Designing a minibinder for 5-formyltetrahydrofolate cyclo-ligase

Our target was 5-formyltetrahydrofolate cyclo-ligase from Bacteroidia: MRRAKGGEIVEQKRKLRAKVVEIKRSHSEGELQEFSEEVITTLELTVLFQQAKVILAYYSMADEVATHQLIKKHCLEKQFLLPTVNNGELVLKRYDSEESMSTSAYGIREPVGDAIPESEYGKIDLVIVPGVAFDRKLNRMGRGKGYYDRLLPKIAAPRLAVCFDFQLFDNIPADQGDIKMNMIVCQNEIIVE

We began with this binder: MDLEELFEIFEKAAKKIIKLYKRKRKRKSSSKRYRKEFLIDILKANFRNVPESEFPELIKKLF

Predicted complex (target, then binder):
Amino acid sequence: MRRAKGGEIVEQKRKLRAKVVEIKRSHSEGELQEFSEEVITTLELTVLFQQAKVILAYYSMADEVATHQLIKKHCLEKQFLLPTVNNGELVLKRYDSEESMSTSAYGIREPVGDAIPESEYGKIDLVIVPGVAFDRKLNRMGRGKGYYDRLLPKIAAPRLAVCFDFQLFDNIPADQGDIKMNMIVCQNEIIVE
Amino acid sequence: MDLEELFEIFEKAAKKIIKLYKRKRKRKSSSKRYRKEFLIDILKANFRNVPESEFPELIKKLF
């Protein structure tokens, strides 16, 4: 029974990822940019963001809520950390400036320099979390590699997810390895624990 | 941070949302995000541990 449940959840997640990809494709780049600005404006208005000095964010891909301007706008007052894949896991690097970012073979931007040690993860005040789908019970579904699900337990800071409205569902498939959020911000809703 | 500081942060946030609401209304875009209901949702998110009876007072100051 548990294995049948596990296989069913994996298939449900696959179907939901495909659905979200299709919905994203139905929007122009300009529409997604406008949606991102709306989400980011609301994020900037949260006390969690305003109070945070050290923020683990992500450097957005084209199909994510865009974070590049948020980071550039606030990097003089706040320290941003960005995740990078190293040996199948996320390590964290300091964002300094756009000029100190490097480009991977697939166009993914990441900071140059060394990863910070895990002993410094306690300095993080807020985590801004991407995902593929979320629900109103604060469940998160990622791309399927488990990177954030393994990273987030190492960080005590609140987890603030950002997503488009169409990525927020009443329920999503979830299992015991999935990490819940503390807050979700999309264009038209804020979900809190 | 104390309640006065949190209140100042909320006032700045609310003024930005009201300004955005006025711009979007000219473009005839209508969504919950630019209405009083959304401002109340942001209040609740920021001040989860503050009694809701104080929320109408804060909203009244913004309009």

Every structure and outcome here was predicted by computer, and none was tested experimentally.

Carrying Lys12Val + Ala13Val + Lys32Arg + Arg33Asp, our first mutant was predicted to bind more weakly than the parent sequence, the best design so far. It could not be placed reliably. The binder's lysines had made no lasting contact, but Ala13 had touched target Leu45, and loop residue Arg33 had lain against target Glu38 and hydrogen-bonded to Thr42. An acid beside Glu38 was one suspect.

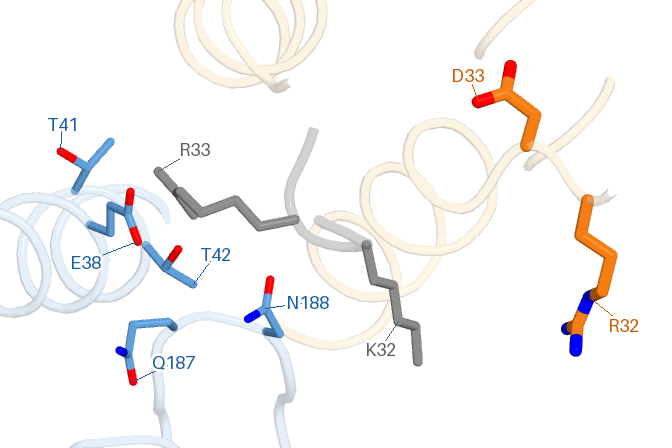
Arg33Asp and Lys32Arg overlaid on the parent's pose near target Glu38 and Thr42, with old side chains gray, new ones orange and target residues blue. Only one of the repeated predictions is pictured each time, with dashes for its possible hydrogen bonds; a bond that most other predictions lack is treated as absent in the text.

With Ile42Met, predicted affinity decreased. On the binder's second helix, Ile42 had rested against target Thr42 and Ile190, while methionine gave no trustworthy complex. Both are hydrophobic, so shape probably mattered.

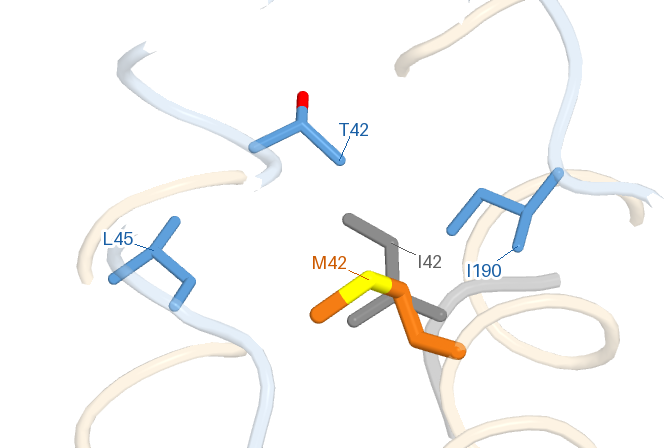
Ile42Met beside target Thr42, Leu45 and Ile190.

As far as modelled binding went, Ala45Met was detrimental. The binder's Ala45 had sat against target Ile190, on a strand, and the mutant's position was uncertain. Perhaps a long side chain had no room there.

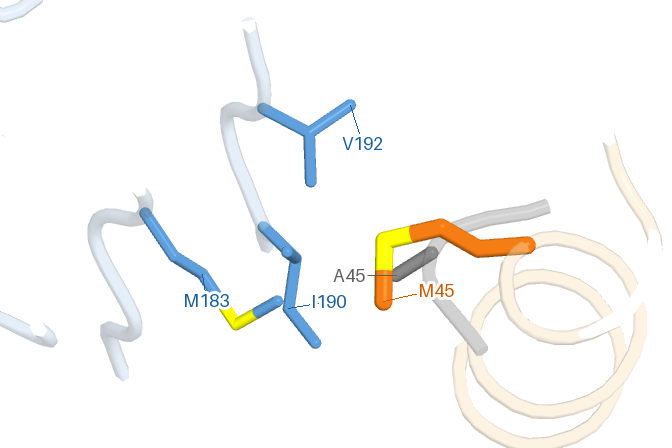
Ala45Met beside target Met183, Ile190 and Val192.

For Ile9Leu + Leu20Ser + Tyr34Lys + Asn46Ile, the call was that predicted binding was far down. No convincing arrangement emerged. Binder Ile9 had touched target Gln50, Leu20 had touched Thr41, and Tyr34 had no regular partner. Binder Asn46 had hydrogen-bonded to the target backbone at Leu45 and Val47, which an isoleucine side chain cannot do, though any of these swaps could have contributed.

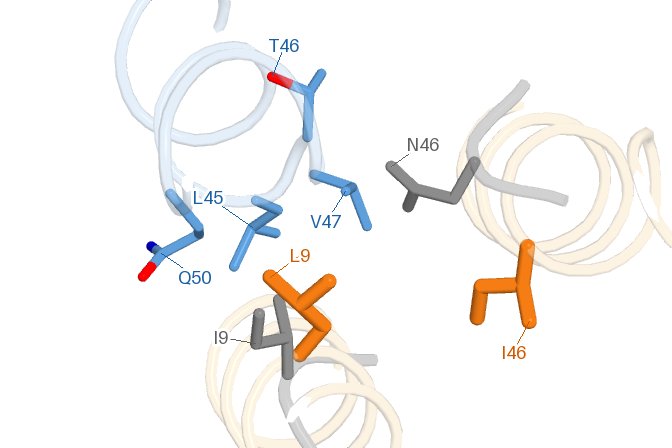
Asn46Ile and Ile9Leu overlaid on the parent's pose near target Leu45, Thr46, Val47 and Gln50.

Given Lys19Asp + Arg23Phe, the model expected improved binding, and this became the parent sequence. Neither position, both on the binder's first helix, held a lasting target contact before or after, so the contacts did not explain the gain.

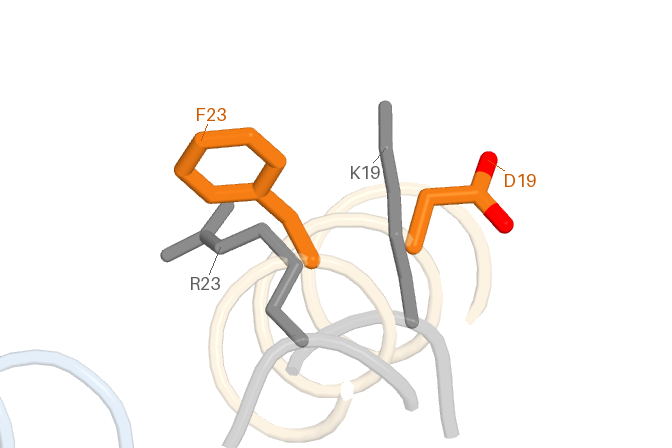
Arg23Phe and Lys19Asp, with no target residue near enough to draw.

With Arg33Asp alone, the binder's predicted hold loosened, leaving no dependable pose. In the parent, Arg33 hydrogen-bonded to target Thr42 and the backbone of Glu38 and Gln187. Aspartate is short and negative, so it probably could neither reach nor replace those bonds.

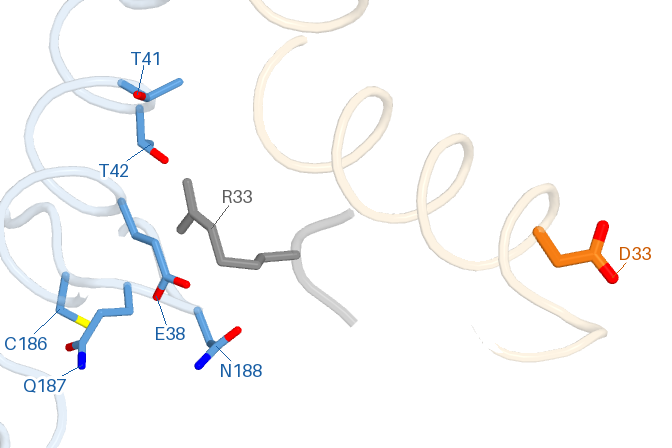
Arg33Asp overlaid on the parent's pose near target Glu38, Thr42 and Gln187.

Carrying Leu39Gln + Ile42Thr, the binder was predicted to be much weaker and could not be placed with assurance. Its Leu39 had grazed target Leu45, and its Ile42 had pressed against target Thr42 and Leu45. Both swaps added polarity, which presumably suited that greasy spot poorly.

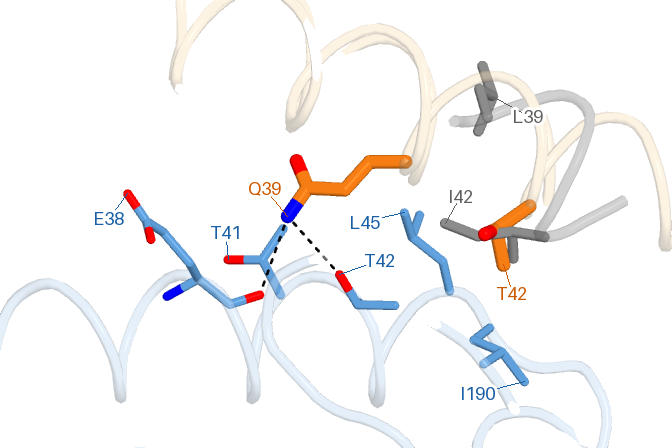
Ile42Thr and Leu39Gln near target Thr42, Leu45 and Ile190.

With Arg33Lys + Asn46Leu, expected affinity fell sharply, and the complex was uncertain. Lysine kept the charge but lacked arginine's broad hydrogen-bonding head, while leucine could not make the bonds from binder Asn46 to the target backbone. Either loss might have been responsible.

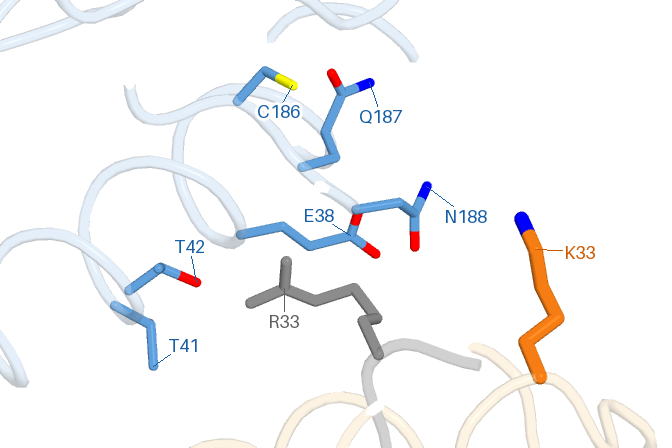
Arg33Lys overlaid on the parent's pose near target Glu38, Thr42 and Gln187.

For predicted binding, Asp41Met was beneficial, and it was carried forward. On the binder's second helix, aspartate had only brushed target Ile190, whereas methionine lay against both Glu189 and Ile190. It likely helped to remove a negative charge near the glutamate and cover the isoleucine. Binder Ile42 also traded target Thr42 for Ile190, and Phe38 lost touch with Glu189.

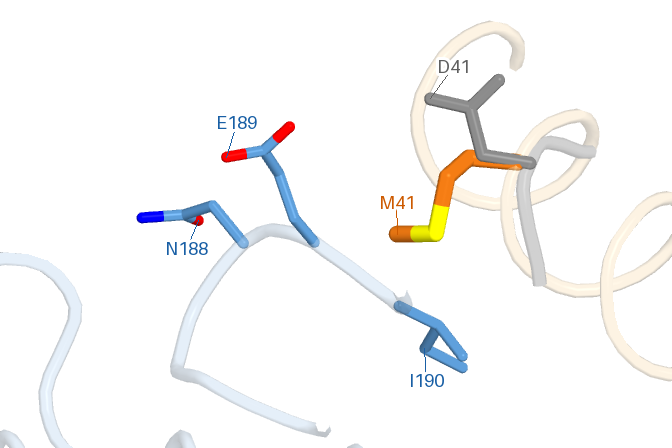
Asp41Met beside target Asn188, Glu189 and Ile190.

The call on Phe7Leu + Ile9His + Lys16Arg + Ile17Leu was that computed binding was up, giving us a new parent sequence. The pose shifted. Binder position 17 exchanged target Thr41 and Glu44 for Val47 while keeping Leu45, position 9 left Gln50, and positions 7 and 16 still had no regular partner. Binder Leu20 now reached target Leu45, and Lys24 formed a salt bridge with Glu44. The first helix may have settled better over the hydrophobic patch, but no single swap could take the credit.

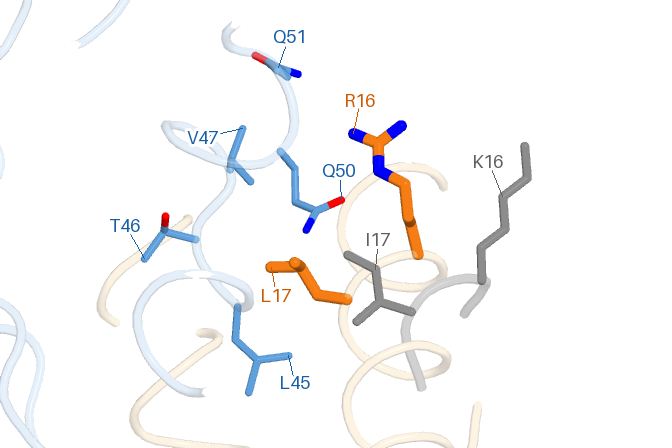
Ile17Leu and Lys16Arg near target Leu45, Val47 and Gln50, with the old binder overlaid on the new pose.

Given Leu20Tyr + Lys24Leu, the model expected better binding, and both swaps were kept. Like the leucine before it, binder Tyr20 touched target Leu45, but it also lay against Glu44 and hydrogen-bonded to Glu44 and Lys73. Binder Leu24 stayed on target Thr41 and Leu45, giving up the salt bridge but removing a positive charge near Lys73. Binder Leu17 also gained target Thr46, and Tyr34 gained a hydrogen bond to Thr41. The pair seemed to suit a hydrophobic patch with a charged rim.

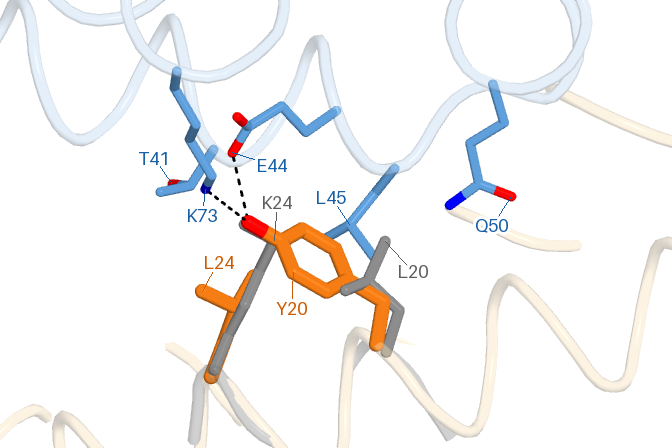
Lys24Leu and Leu20Tyr beside target Thr41, Glu44, Leu45 and Lys73.

With Ala13Ile + Leu24Lys present, the predicted hold loosened greatly. Binder Ala13 had skimmed target Val47 and Gln51, and isoleucine met Leu45 and Gln50 instead, in a shifted pose. Binder Lys24 found no lasting partner, Leu17 left target Thr46 and Val47, and Tyr20 lost its bond to Glu44. The new contacts apparently did not repay those losses.

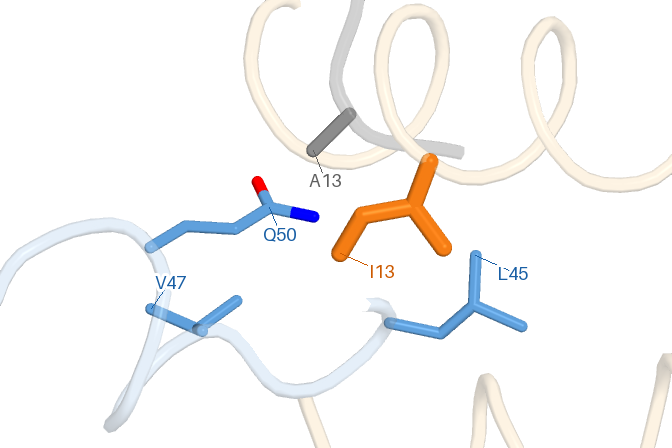
Ala13Ile near target Leu45, Val47 and Gln50, with the old binder overlaid on the new pose.

Carrying only Leu24Lys, the mutant was predicted to be a far weaker binder. Position 24 came away from target Thr41 and Leu45, binder Arg33 and Tyr34 lost their bonds to Thr41, and Arg48 no longer rested on Glu193. Lysine had served in earlier parents, but alongside Tyr20 this position seemed to need a hydrophobic side chain.

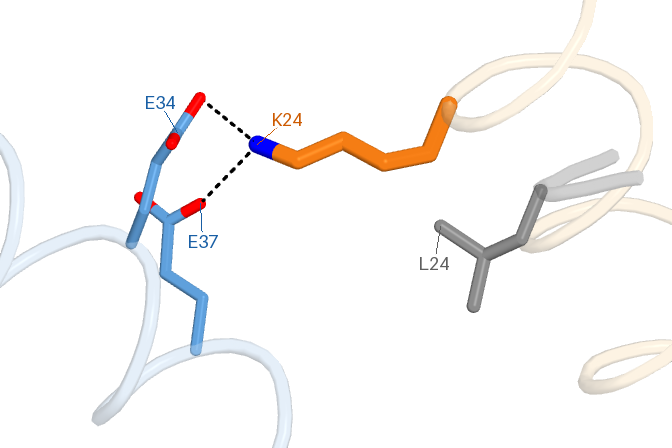
Leu24Lys near target Glu34 and Glu37, with the old binder overlaid on the new pose.

With Arg16Tyr + Tyr20Ile + Ile42Phe + Asn46Met, predicted affinity dropped steeply, and no reliable complex formed. Binder Arg16 had merely brushed target Gln50. The other swaps removed the hydrogen-bonding groups of Tyr20 and Asn46 and put a bulky ring where Ile42 had met target Leu45, so there were several plausible causes.

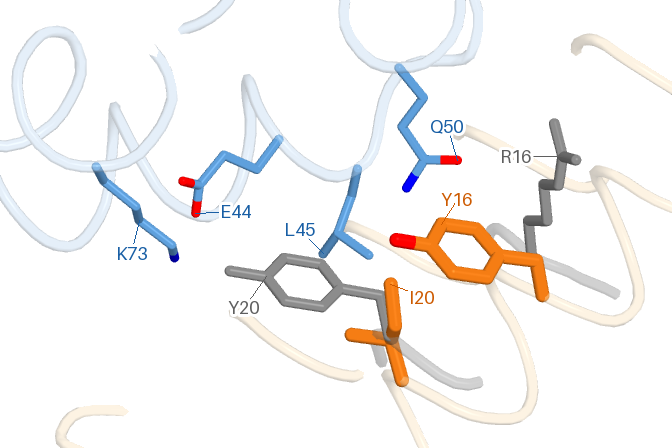
Tyr20Ile and Arg16Tyr overlaid on the parent's pose near target Glu44, Leu45, Gln50 and Lys73.

In terms of modelled binding, Ile42Leu + Lys60Asp was detrimental. Binder Leu42 still touched target Leu45, and position 60, on the third helix, had no steady contact either way. Yet binder Leu17 lost target Thr46 and Val47, and Tyr34 lost its bond to Thr41. The altered branching may have disturbed the fit, although the charge reversal could not be excluded.

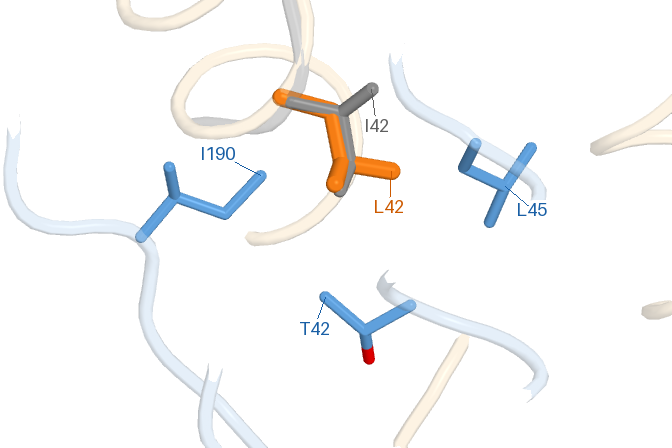
Ile42Leu beside target Thr42, Leu45 and Ile190.

For Ala13Ile alone, the call was that predicted binding was far down, with no credible placement. The binder's alanine had only lightly touched target Val47 and Gln51, but that apparently did not mean there was space to fill. Every mutant that enlarged it had fared worse.

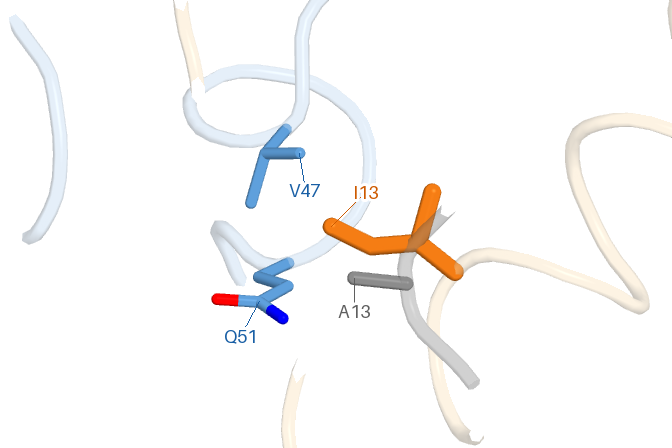
Ala13Ile overlaid on the parent's pose near target Val47 and Gln51.

Given Arg33His + Tyr34Ser + Ile42Lys + Arg48Asn, the model expected greatly diminished binding and could not settle on a pose. Binder Arg33 and Tyr34 had both bonded to target Thr41, while Arg48 had lain along Val192 and Glu193 and bonded to the latter's backbone. Shorter side chains probably fell short, and lysine brought charge to a spot that had faced target Leu45, but these effects could not be separated.

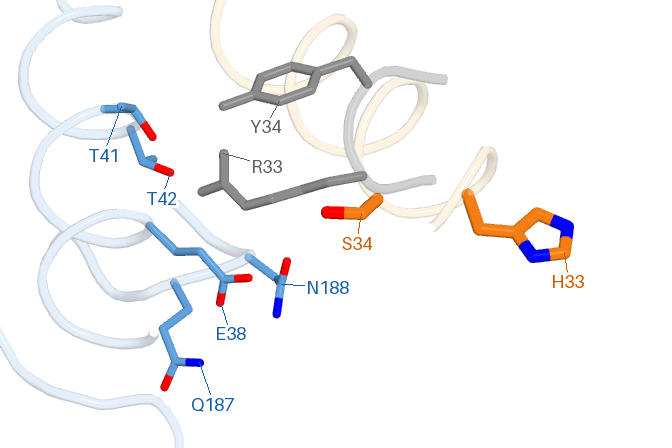
Arg33His and Tyr34Ser overlaid on the parent's pose near target Glu38, Thr41, Thr42 and Gln187.

With Tyr20Leu present, the predicted hold loosened markedly, and the binder's position became uncertain. Leucine could not reproduce tyrosine's hydrogen bonds to target Glu44 and Lys73. It had been tolerated alongside binder Lys24, so perhaps the tyrosine became crucial once that salt bridge was gone.

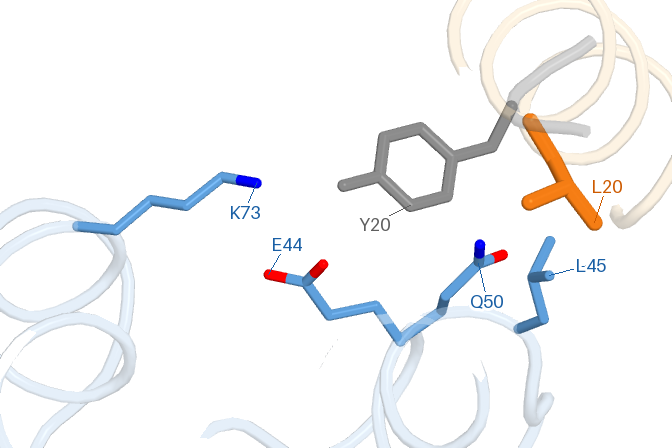
Tyr20Leu overlaid on the parent's pose near target Glu44, Leu45 and Lys73.

The best design therefore carried Phe7Leu + Ile9His + Lys16Arg + Ile17Leu + Lys19Asp + Leu20Tyr + Arg23Phe + Lys24Leu + Asp41Met. It was predicted to bind far better than the starting binder, with a confidently modelled interface.

This was its sequence: MDLEELLEHFEKAAKRLIDYYKFLRKRKSSSKRYRKEFLIMILKANFRNVPESEFPELIKKLF

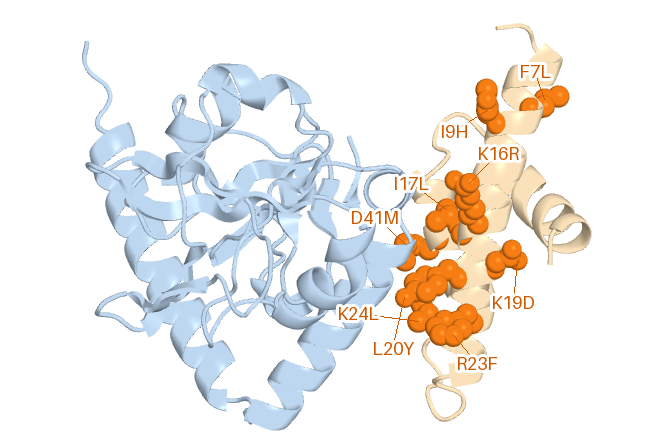
The whole final complex, with the target pale blue, the binder pale orange and side chains that differ from the start as orange spheres.

So what did this target want? The predictions favored hydrophobic cover for its Leu45, supplied by binder Leu17, Leu24 and Ile42, with Phe47 beside target Val47 and Met41 over Glu189 and Ile190. Around that patch they favored hydrogen bonds, from binder Tyr20 to target Glu44 and Lys73, and from Arg33 to Thr41, Thr42 and nearby backbone. Binder Tyr34, Asn46 and Arg48 added further bonds and looked worth keeping, especially Asn46 against the target backbone, although none was ever swapped alone.

The predictions argued against enlarging binder Ala13 or Ala45, placing an acid at 33 or 41, or returning to leucine at 20 or lysine at 24 once Tyr20 and Leu24 were paired. No mutant that replaced binder Ile42 was predicted to bind as well as its parent, even when the new side chain was also hydrophobic.